The surface this binder covered was mostly helical, a patch of small and nonpolar side chains bordered by lysines and arginines. It belonged to a sigma-70 family RNA polymerase sigma factor from Eubacteriales, and the binder was a 65-residue minibinder.

Target sequence: MNISDKNITTLLESRNEQALKLLSEKYGGLCSSISYNVLGNRSDSEEVTNDTYMKVWNTIPPEKPRSLCAYVAKIVRNLSLDKLRYNNRSKRCGETDALLSELEECIPATDNTEKSAENNELKSVLNAFLAQLDERTRKIFVLRYFACYSIADISERLAITETNTTSILNRTRTKLRKYLSDKDVYIQKGE

Starting binder: SPLTEKEEDKGARIGVALAGIYYKLVENGISKERAKEIIEREINKFKEPMRSHVRENFESVLKLD

Structure prediction before any mutation:
């Protein structure tokens, strides 16, 4: 689909309901991804997605966002968080999996095709591995290797001993090494 | 603009994804300052004019908070 944001905004300002169709066609996947990452429930995600289109319809005009994409993303995230608070008091188990999926989207696709394919495979395998970890272990691993926190900082934040943090990280690295070996990933040395 | 419309759409989505990651990092106990440093390193991997476009979209999501 080759739908321009300017066309959508023009339709919104002229109160042409075709804008809602184009919003769903261009931004439905984005809305579903963001809302599902927060809510973990397809039915709730679809409801919030539809609410997002209506919010955009009701606020443009007079809102004039510099980026329609960013505006839609903020609305769907806010509506998702509102619904999460209403429905329950705890986070869903899949939040860290969603984090790593979003991180993969940040990596530029400027490498050659072969190198890019190998990098994408490694990222997919890593995301699958992290999804298998319990929430606390995954958080420790992410803080250490993606946020580059020291063992001391992690231990303080999670109220566990440095010995415990180190032990968890060592066991997790061993599991990752075995996991990568079982998948025949070619970039595994030095972990 | 030197970016094609397709490149602009892709860059905007990357900026939005970075904002989502920023919020997840903060929710998982990383300081806002550290989370922004992590995101800035990822933004700086892009060349201009894509880098500025990605940054603008990232900041736009945060700015509307």
């Amino acid at each position: 689909m080759n739908i321009s944001d300017k066309n959508i905004t023009t339709l919104l300002e002229s109160r042409n309901e075709q804008a809602l169709k184009l919003l769903s066609e261009k931004y439905g996947g984005l809305c579903s991804s963001i809302s599902y990452n927060v809510l973990g429930n397809r039915s709730d995600s679809e409801e919030v997605t539809n609410d997002t289109y209506m919010k955009v319809w009701n606020t443009i005009p007079p809102e004039k966002p510099r980026s329609l994409c960013a505006y839609v993303a903020k609305i769907v995230r806010n509506l998702s968080l509102d619904k999460l608070r209403y429905n329950n008091r705890s986070k869903r188990c899949g939040e860290t999996d969603a984090l790593l999926s979003e991180l993969e989207e940040c990596i530029p696709a400027t490498d050659n095709t072969e190198k890019s394919a190998e990098n994408n495979e490694l990222k997919s395998v890593l995301n699958a591995f992290l999804a298998q970890l319990d929430e606390r272990t995954r958080k420790i691993f992410v803080l250490r290797y993606f946020a580059c926190y020291s063992i001391a900082d992690i231990s303080e934040r999670l109220a566990i001993t440095e010995t415990n943090t180190t032990s968890i990280l060592n066991r997790t690295r061993t599991k990752l090494r075995k996991y990568l070996s079982d998948k025949d990933v070619y970039i595994q040395k030095g972990e | 603009s030197p970016l094609t419309e397709k490149e602009e759409d892709k860059g905007a989505r990357i900026g939005v994804a970075l904002a989502g990651i920023y919020y997840k990092l903060v929710e998982n106990g990383i300081s806002k300052e550290r989370a922004k440093e992590i995101i800035e390193r990822e933004i700086n991997k892009f060349k201009e004019p894509m880098r500025s476009h990605v940054r603008e979209n990232f900041e736009s999501v945060l700015k509307l908070d």

At the start, the binder's first helix lay across target Cys69, Ala70 and Ala73, with salt bridges to target Lys26 and Arg77 on either side. Its third helix met target Arg66, Ser67 and Ala70. Every structure here, and every gain, loss or tie, was estimated by computation rather than measured. Each design was made from the best one so far, called the baseline, and compared with it.

The first design combined V16M/L64W. Binder Val16, in the first helix, rested on target Cys69, Ala70 and Ala73, while Leu64, in the binder's tail, lay against target Lys74. Computationally, this binder compared very unfavorably with the baseline, and it could not be placed reliably on the target. Both replacements were larger, so crowding was plausible, but neither could be blamed individually.

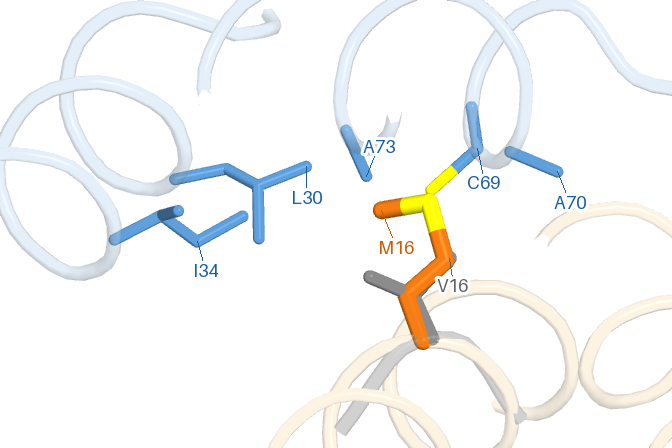
V16M laid onto the earlier pose near target Cys69, Ala70 and Ala73, with the old side chain gray, the new one orange and target residues blue. The close-ups each come from a single predicted structure, whose polar contacts are dashed; the discussion ignores those that don't recur across predictions.

I30V/K45S changed binder Ile30, in a loop, and Lys45, in the second helix, neither of which had a consistent target partner. The binder was expected to bind about as tightly, so the baseline stayed. In a shifted pose, Val30 met target Leu143 and Ala147 with no evident benefit, while Ser45 remained unengaged.

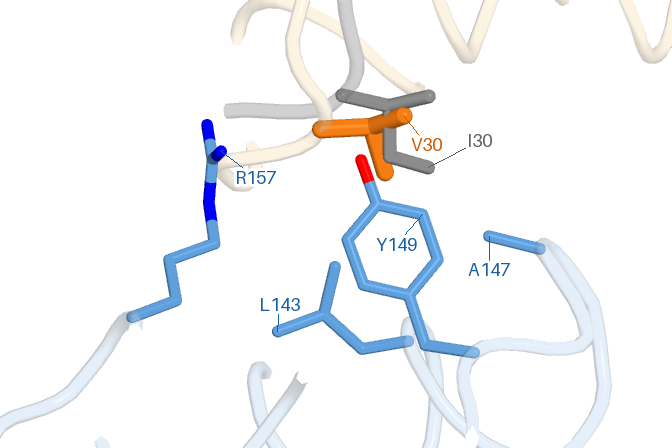
I30V with target Leu143, Ala147, Tyr149 and Arg157.

E27D/N57E altered polar contacts on separate helices: binder Glu27 formed a salt bridge with target Arg77, and binder Asn57 hydrogen-bonded to target Ser67. The pair made for a poorer predicted binder, with no dependable pose. A shorter aspartate may have struggled to reach the arginine, or a longer, charged glutamate may have suited the serine less well.

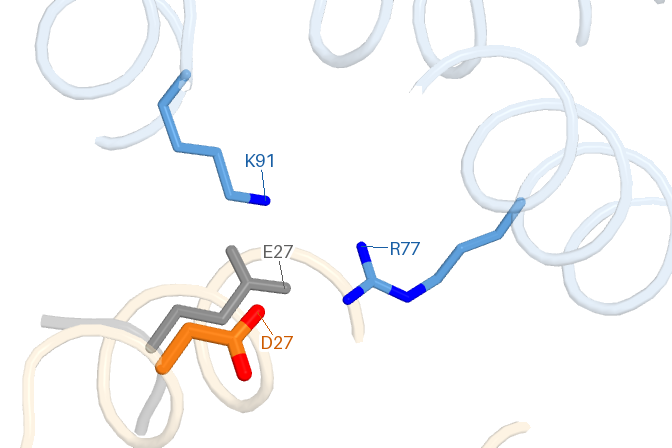
E27D laid onto the earlier pose, with target Arg77 and Lys91.

D9E lengthened binder Asp9, a first-helix residue that paired with target Lys26 while sitting near the like-charged target Asp5. In the computation, it bound unfavorably compared with the baseline, and its placement was uncertain. Since the charge was unchanged, geometry probably mattered: the extra carbon may have positioned the acid less well between its attractive and repulsive neighbors.

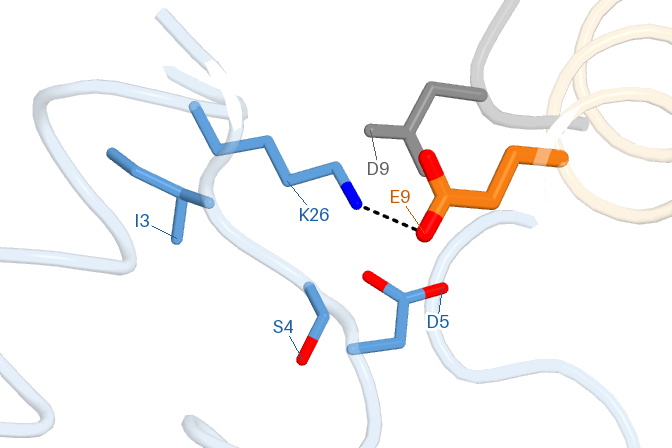
D9E with target Ile3, Ser4, Asp5 and Lys26.

I30L/D65E made conservative swaps at binder Ile30 and Asp65, both outside the helices and without lasting target contacts. Binding was expected to be about as tight as before. The pose moved, but neither new side chain found a partner, which probably explained the tie.

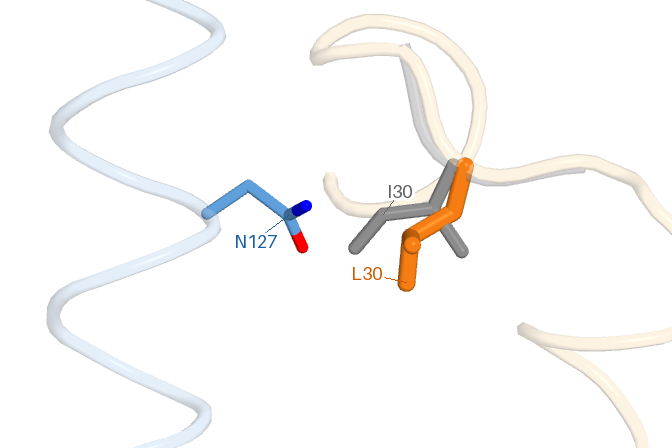
I30L near target Asn127, with the old binder laid onto the new pose.

S60L replaced binder Ser60, in the third helix, which only grazed target Ala70. The change made a better predicted binder and became the baseline. The pose adjusted, and Leu60 sat firmly against that alanine. Leucine favors helices and offers more nonpolar surface than serine, so it probably covered the alanine's methyl group more effectively.

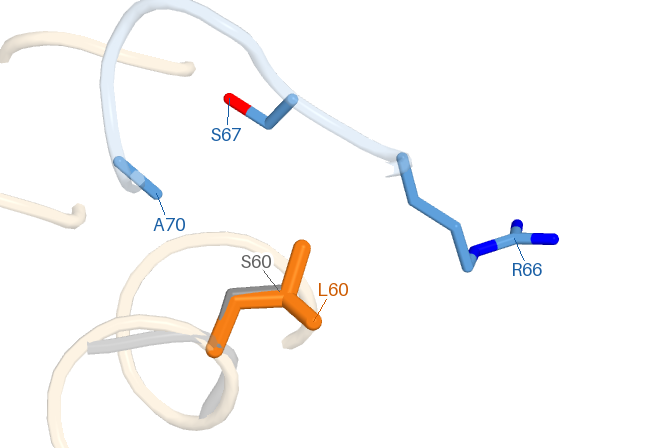
S60L near target Arg66, Ser67 and Ala70, with the old binder laid onto the new pose.

E5W/A12Y put aromatic rings into the first helix. Binder Glu5 had leaned on target Ser4 and hydrogen-bonded to it, and binder Ala12 had nestled against target Cys69. Computed binding compared very unfavorably with the baseline, and no trustworthy pose emerged. Losing the hydrogen bond, overfilling the space beside the cysteine, or both could have been responsible.

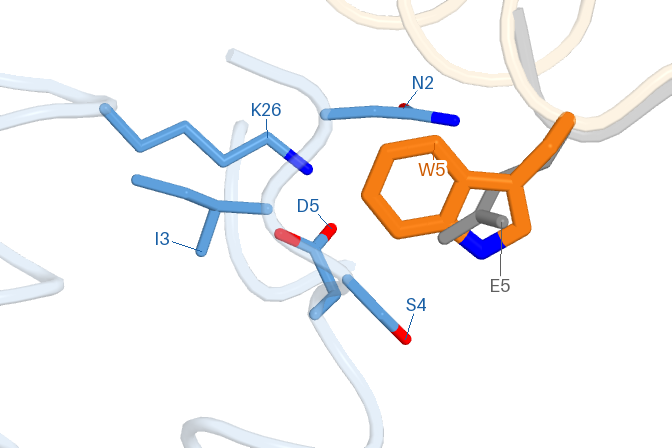
E5W laid onto the earlier pose, with target Ser4, Asp5 and Lys26.

N28R changed binder Asn28, at the end of the first helix, which in the baseline touched target Tyr145, outside the main patch. The binder was expected to bind less tightly. It shifted, leaving Arg28 just brushing target Arg157 and Leu158. Trading the tyrosine contact for a place beside another positive charge was a plausible cause.

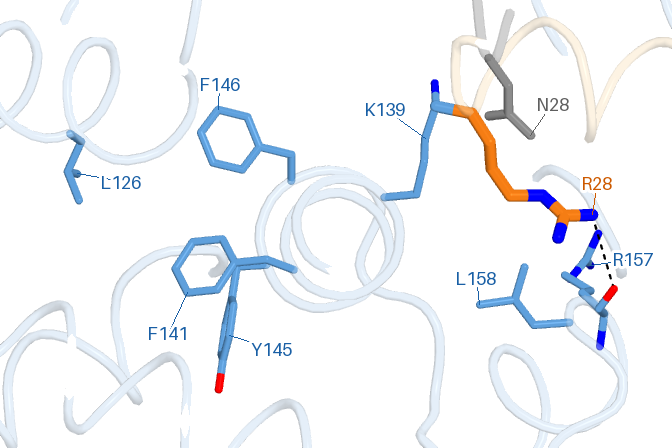
N28R with target Tyr145, Arg157 and Leu158.

Y23F removed the hydroxyl from binder Tyr23, a first-helix residue lying against target Arg77. The result was a predicted equivalent of the baseline and was not kept. Although the pose moved, Phe23 still lay against the arginine, suggesting that the ring supplied the contact and the hydroxyl added little.

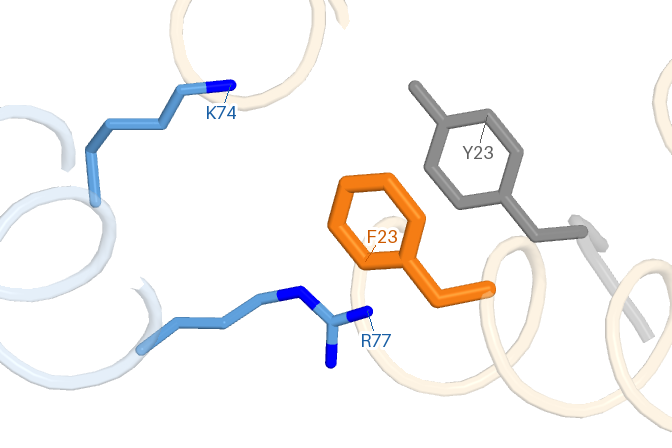
Y23F with target Lys74 and Arg77.

G20M added a side chain at binder Gly20, a first-helix position with no regular target contact. Computationally, it bound favorably compared with the baseline, and it was carried forward alongside S60L. Met20 reached target Ile34 and Arg77, and in the altered pose binder Leu60 also met target Arg66. Flexible methionine probably filled a gap between the isoleucine and the hydrocarbon stem of Arg77, and replacing glycine may also have steadied the helix.

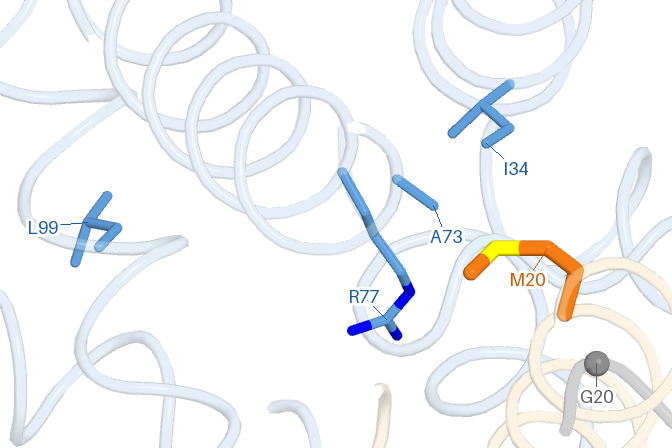
G20M with target Ile34, Ala73, Arg77 and Leu99.

R13F/N57Y exchanged polar residues for aromatic ones. Binder Arg13, in the first helix, hydrogen-bonded to the backbone of target Lys26 and lay against target Tyr27, while binder Asn57 bonded to target Ser67. The binder was expected to bind far less tightly, and its position was unresolved. Lost hydrogen bonds or added bulk could have explained this, though the two changes could not be separated.

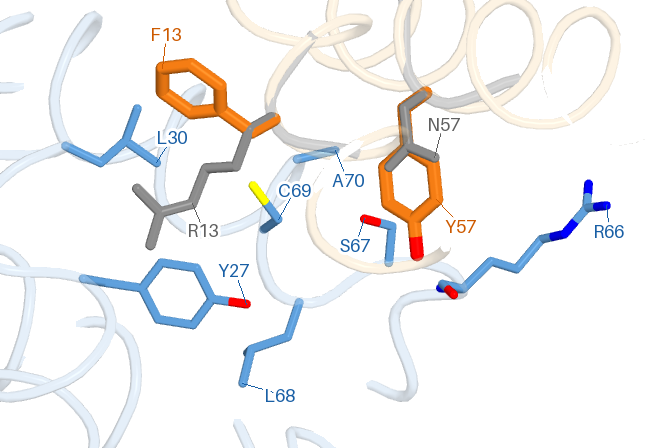
R13F/N57Y laid onto the earlier pose, with target Tyr27, Leu30, Ser67 and Cys69.

A12Y next appeared alone, at the binder alanine that sat against target Cys69. It made a much poorer predicted binder, with no credible pose. The tyrosine was therefore enough to cause a large computed loss without E5W, probably because the helix ran too close to the target here to admit a ring.

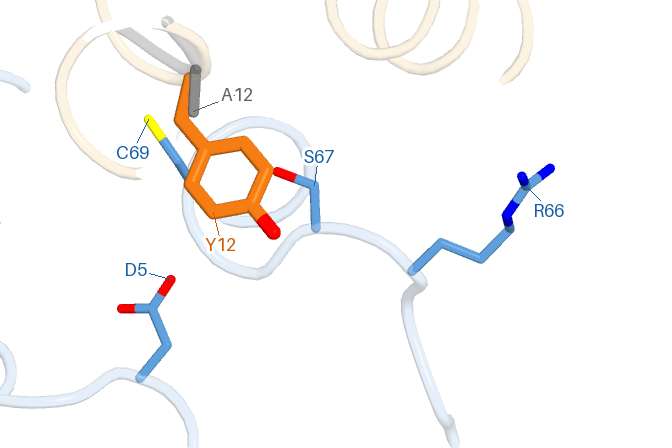
A12Y laid onto the earlier pose, with target Asp5, Arg66, Ser67 and Cys69.

G29Y changed binder Gly29, a loop residue whose backbone hydrogen-bonded to target Arg157. Computed binding was comparable to the baseline, which stayed in place. Tyr29 found no stable partner in the shifted pose, and binder Leu60 lost touch with target Arg66. The tie suggested that neither lost contact was essential.

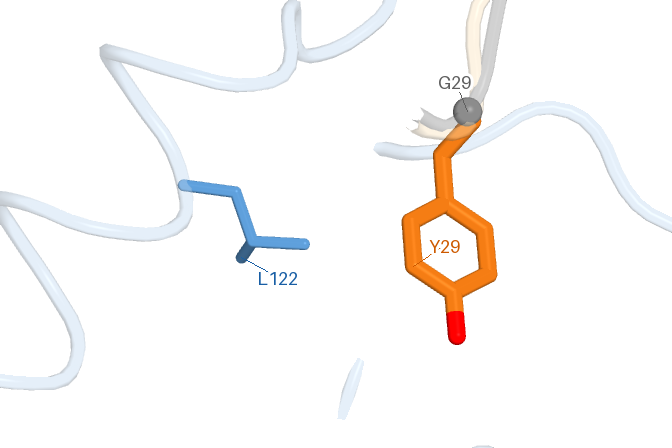
G29Y near target Leu122, with the old binder laid onto the new pose.

V16F enlarged binder Val16, seated on target Cys69, Ala70 and Ala73. The binder was expected to bind much less tightly, and it had no reliable placement. Those small target residues seemed to form a shallow seat that valine already filled. A phenyl ring probably pushed the helices apart, a reading also consistent with the earlier design containing V16M.

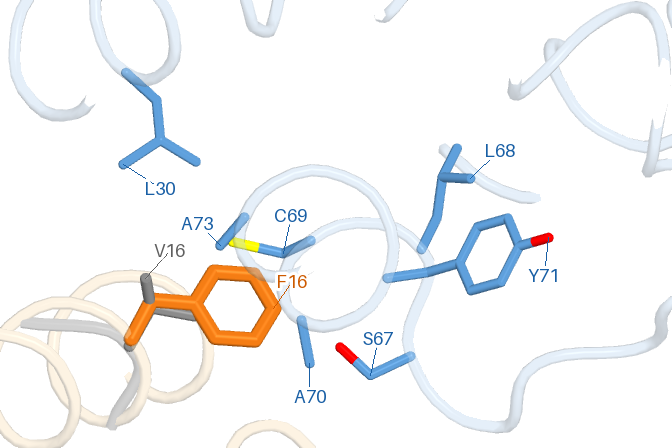
V16F laid onto the earlier pose, with target Leu30, Cys69, Ala70 and Ala73.

K6E/L64G reversed the charge of binder Lys6, which had no steady partner from its place in the first helix, and removed the binder Leu64 side chain that lay on target Lys74. Together they made a better predicted binder and became the baseline. The pose shifted, Glu6 remained unengaged, and Gly64 only skimmed the lysine, so the contacts did not explain the gain. A more negative binder might have suited this positively edged patch, but neither change was tested alone.

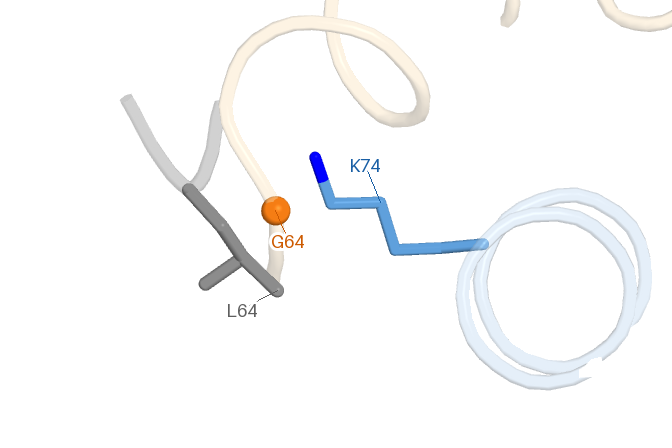
L64G with target Lys74.

E5D shortened binder Glu5, which by then made only glancing contact with target Ser4 and Asp5. The binder was expected to bind about as tightly, and the change was not kept. The pose moved and the new aspartate had no persistent contact, suggesting that there had been little to lose at this edge.

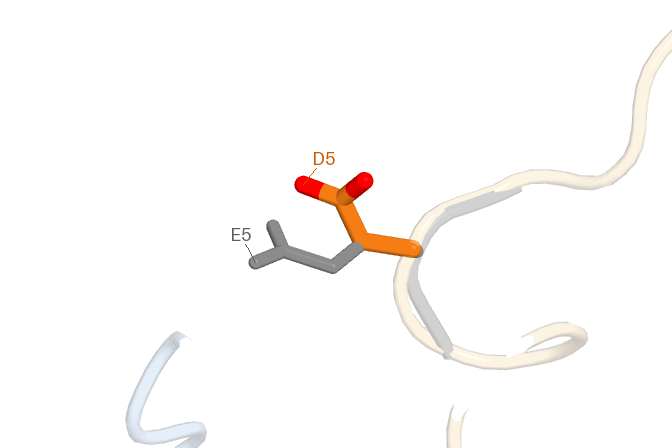
E5D, with the old binder laid onto the new pose and no target residue close enough to draw.

The best design overall carried K6E/G20M/S60L/L64G. Its predicted binding ranked far above that of the start, and its interface was modelled with confidence.

Final binder: SPLTEEEEDKGARIGVALAMIYYKLVENGISKERAKEIIEREINKFKEPMRSHVRENFELVLKGD

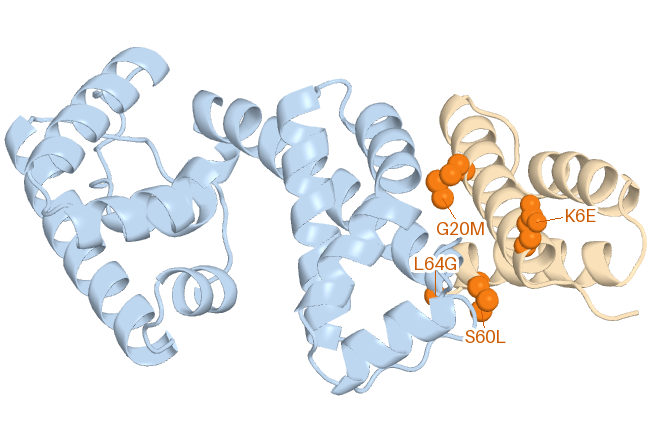
The final complex, with the target pale blue, the binder pale orange and the side chains that differ from the start as orange spheres.

Against this target, the predictions favored a nonpolar core with side chains sized to the available room. That meant small residues where the fit was already close: binder Ala12 and Val16, over the patch formed by target Cys69, Ala70 and Ala73. It meant longer ones where there was space, with binder Met20 reaching target Ile34 and Arg77, and leucine at binder position 60. Leu60 helped when introduced, although in the final model it was the neighboring Val61 that held the contact with target Ala70. At binder position 23, either tyrosine or phenylalanine served against target Arg77.

Around that core, the favored designs kept the binder's salt bridges from Asp9, Glu27 and Glu56 to target Lys26, Arg77 and Arg66, respectively. They also kept hydrogen bonds from binder Arg13 to the target Lys26 backbone and from binder Asn57 to target Ser67. Of these binder residues, only Asp9 was changed alone, and Glu56 was never varied. The predictions argued against large rings at binder positions 12 and 16, a longer acid at 9 and arginine at 28, while the changes tried in the loop at 29 and 30 made little difference.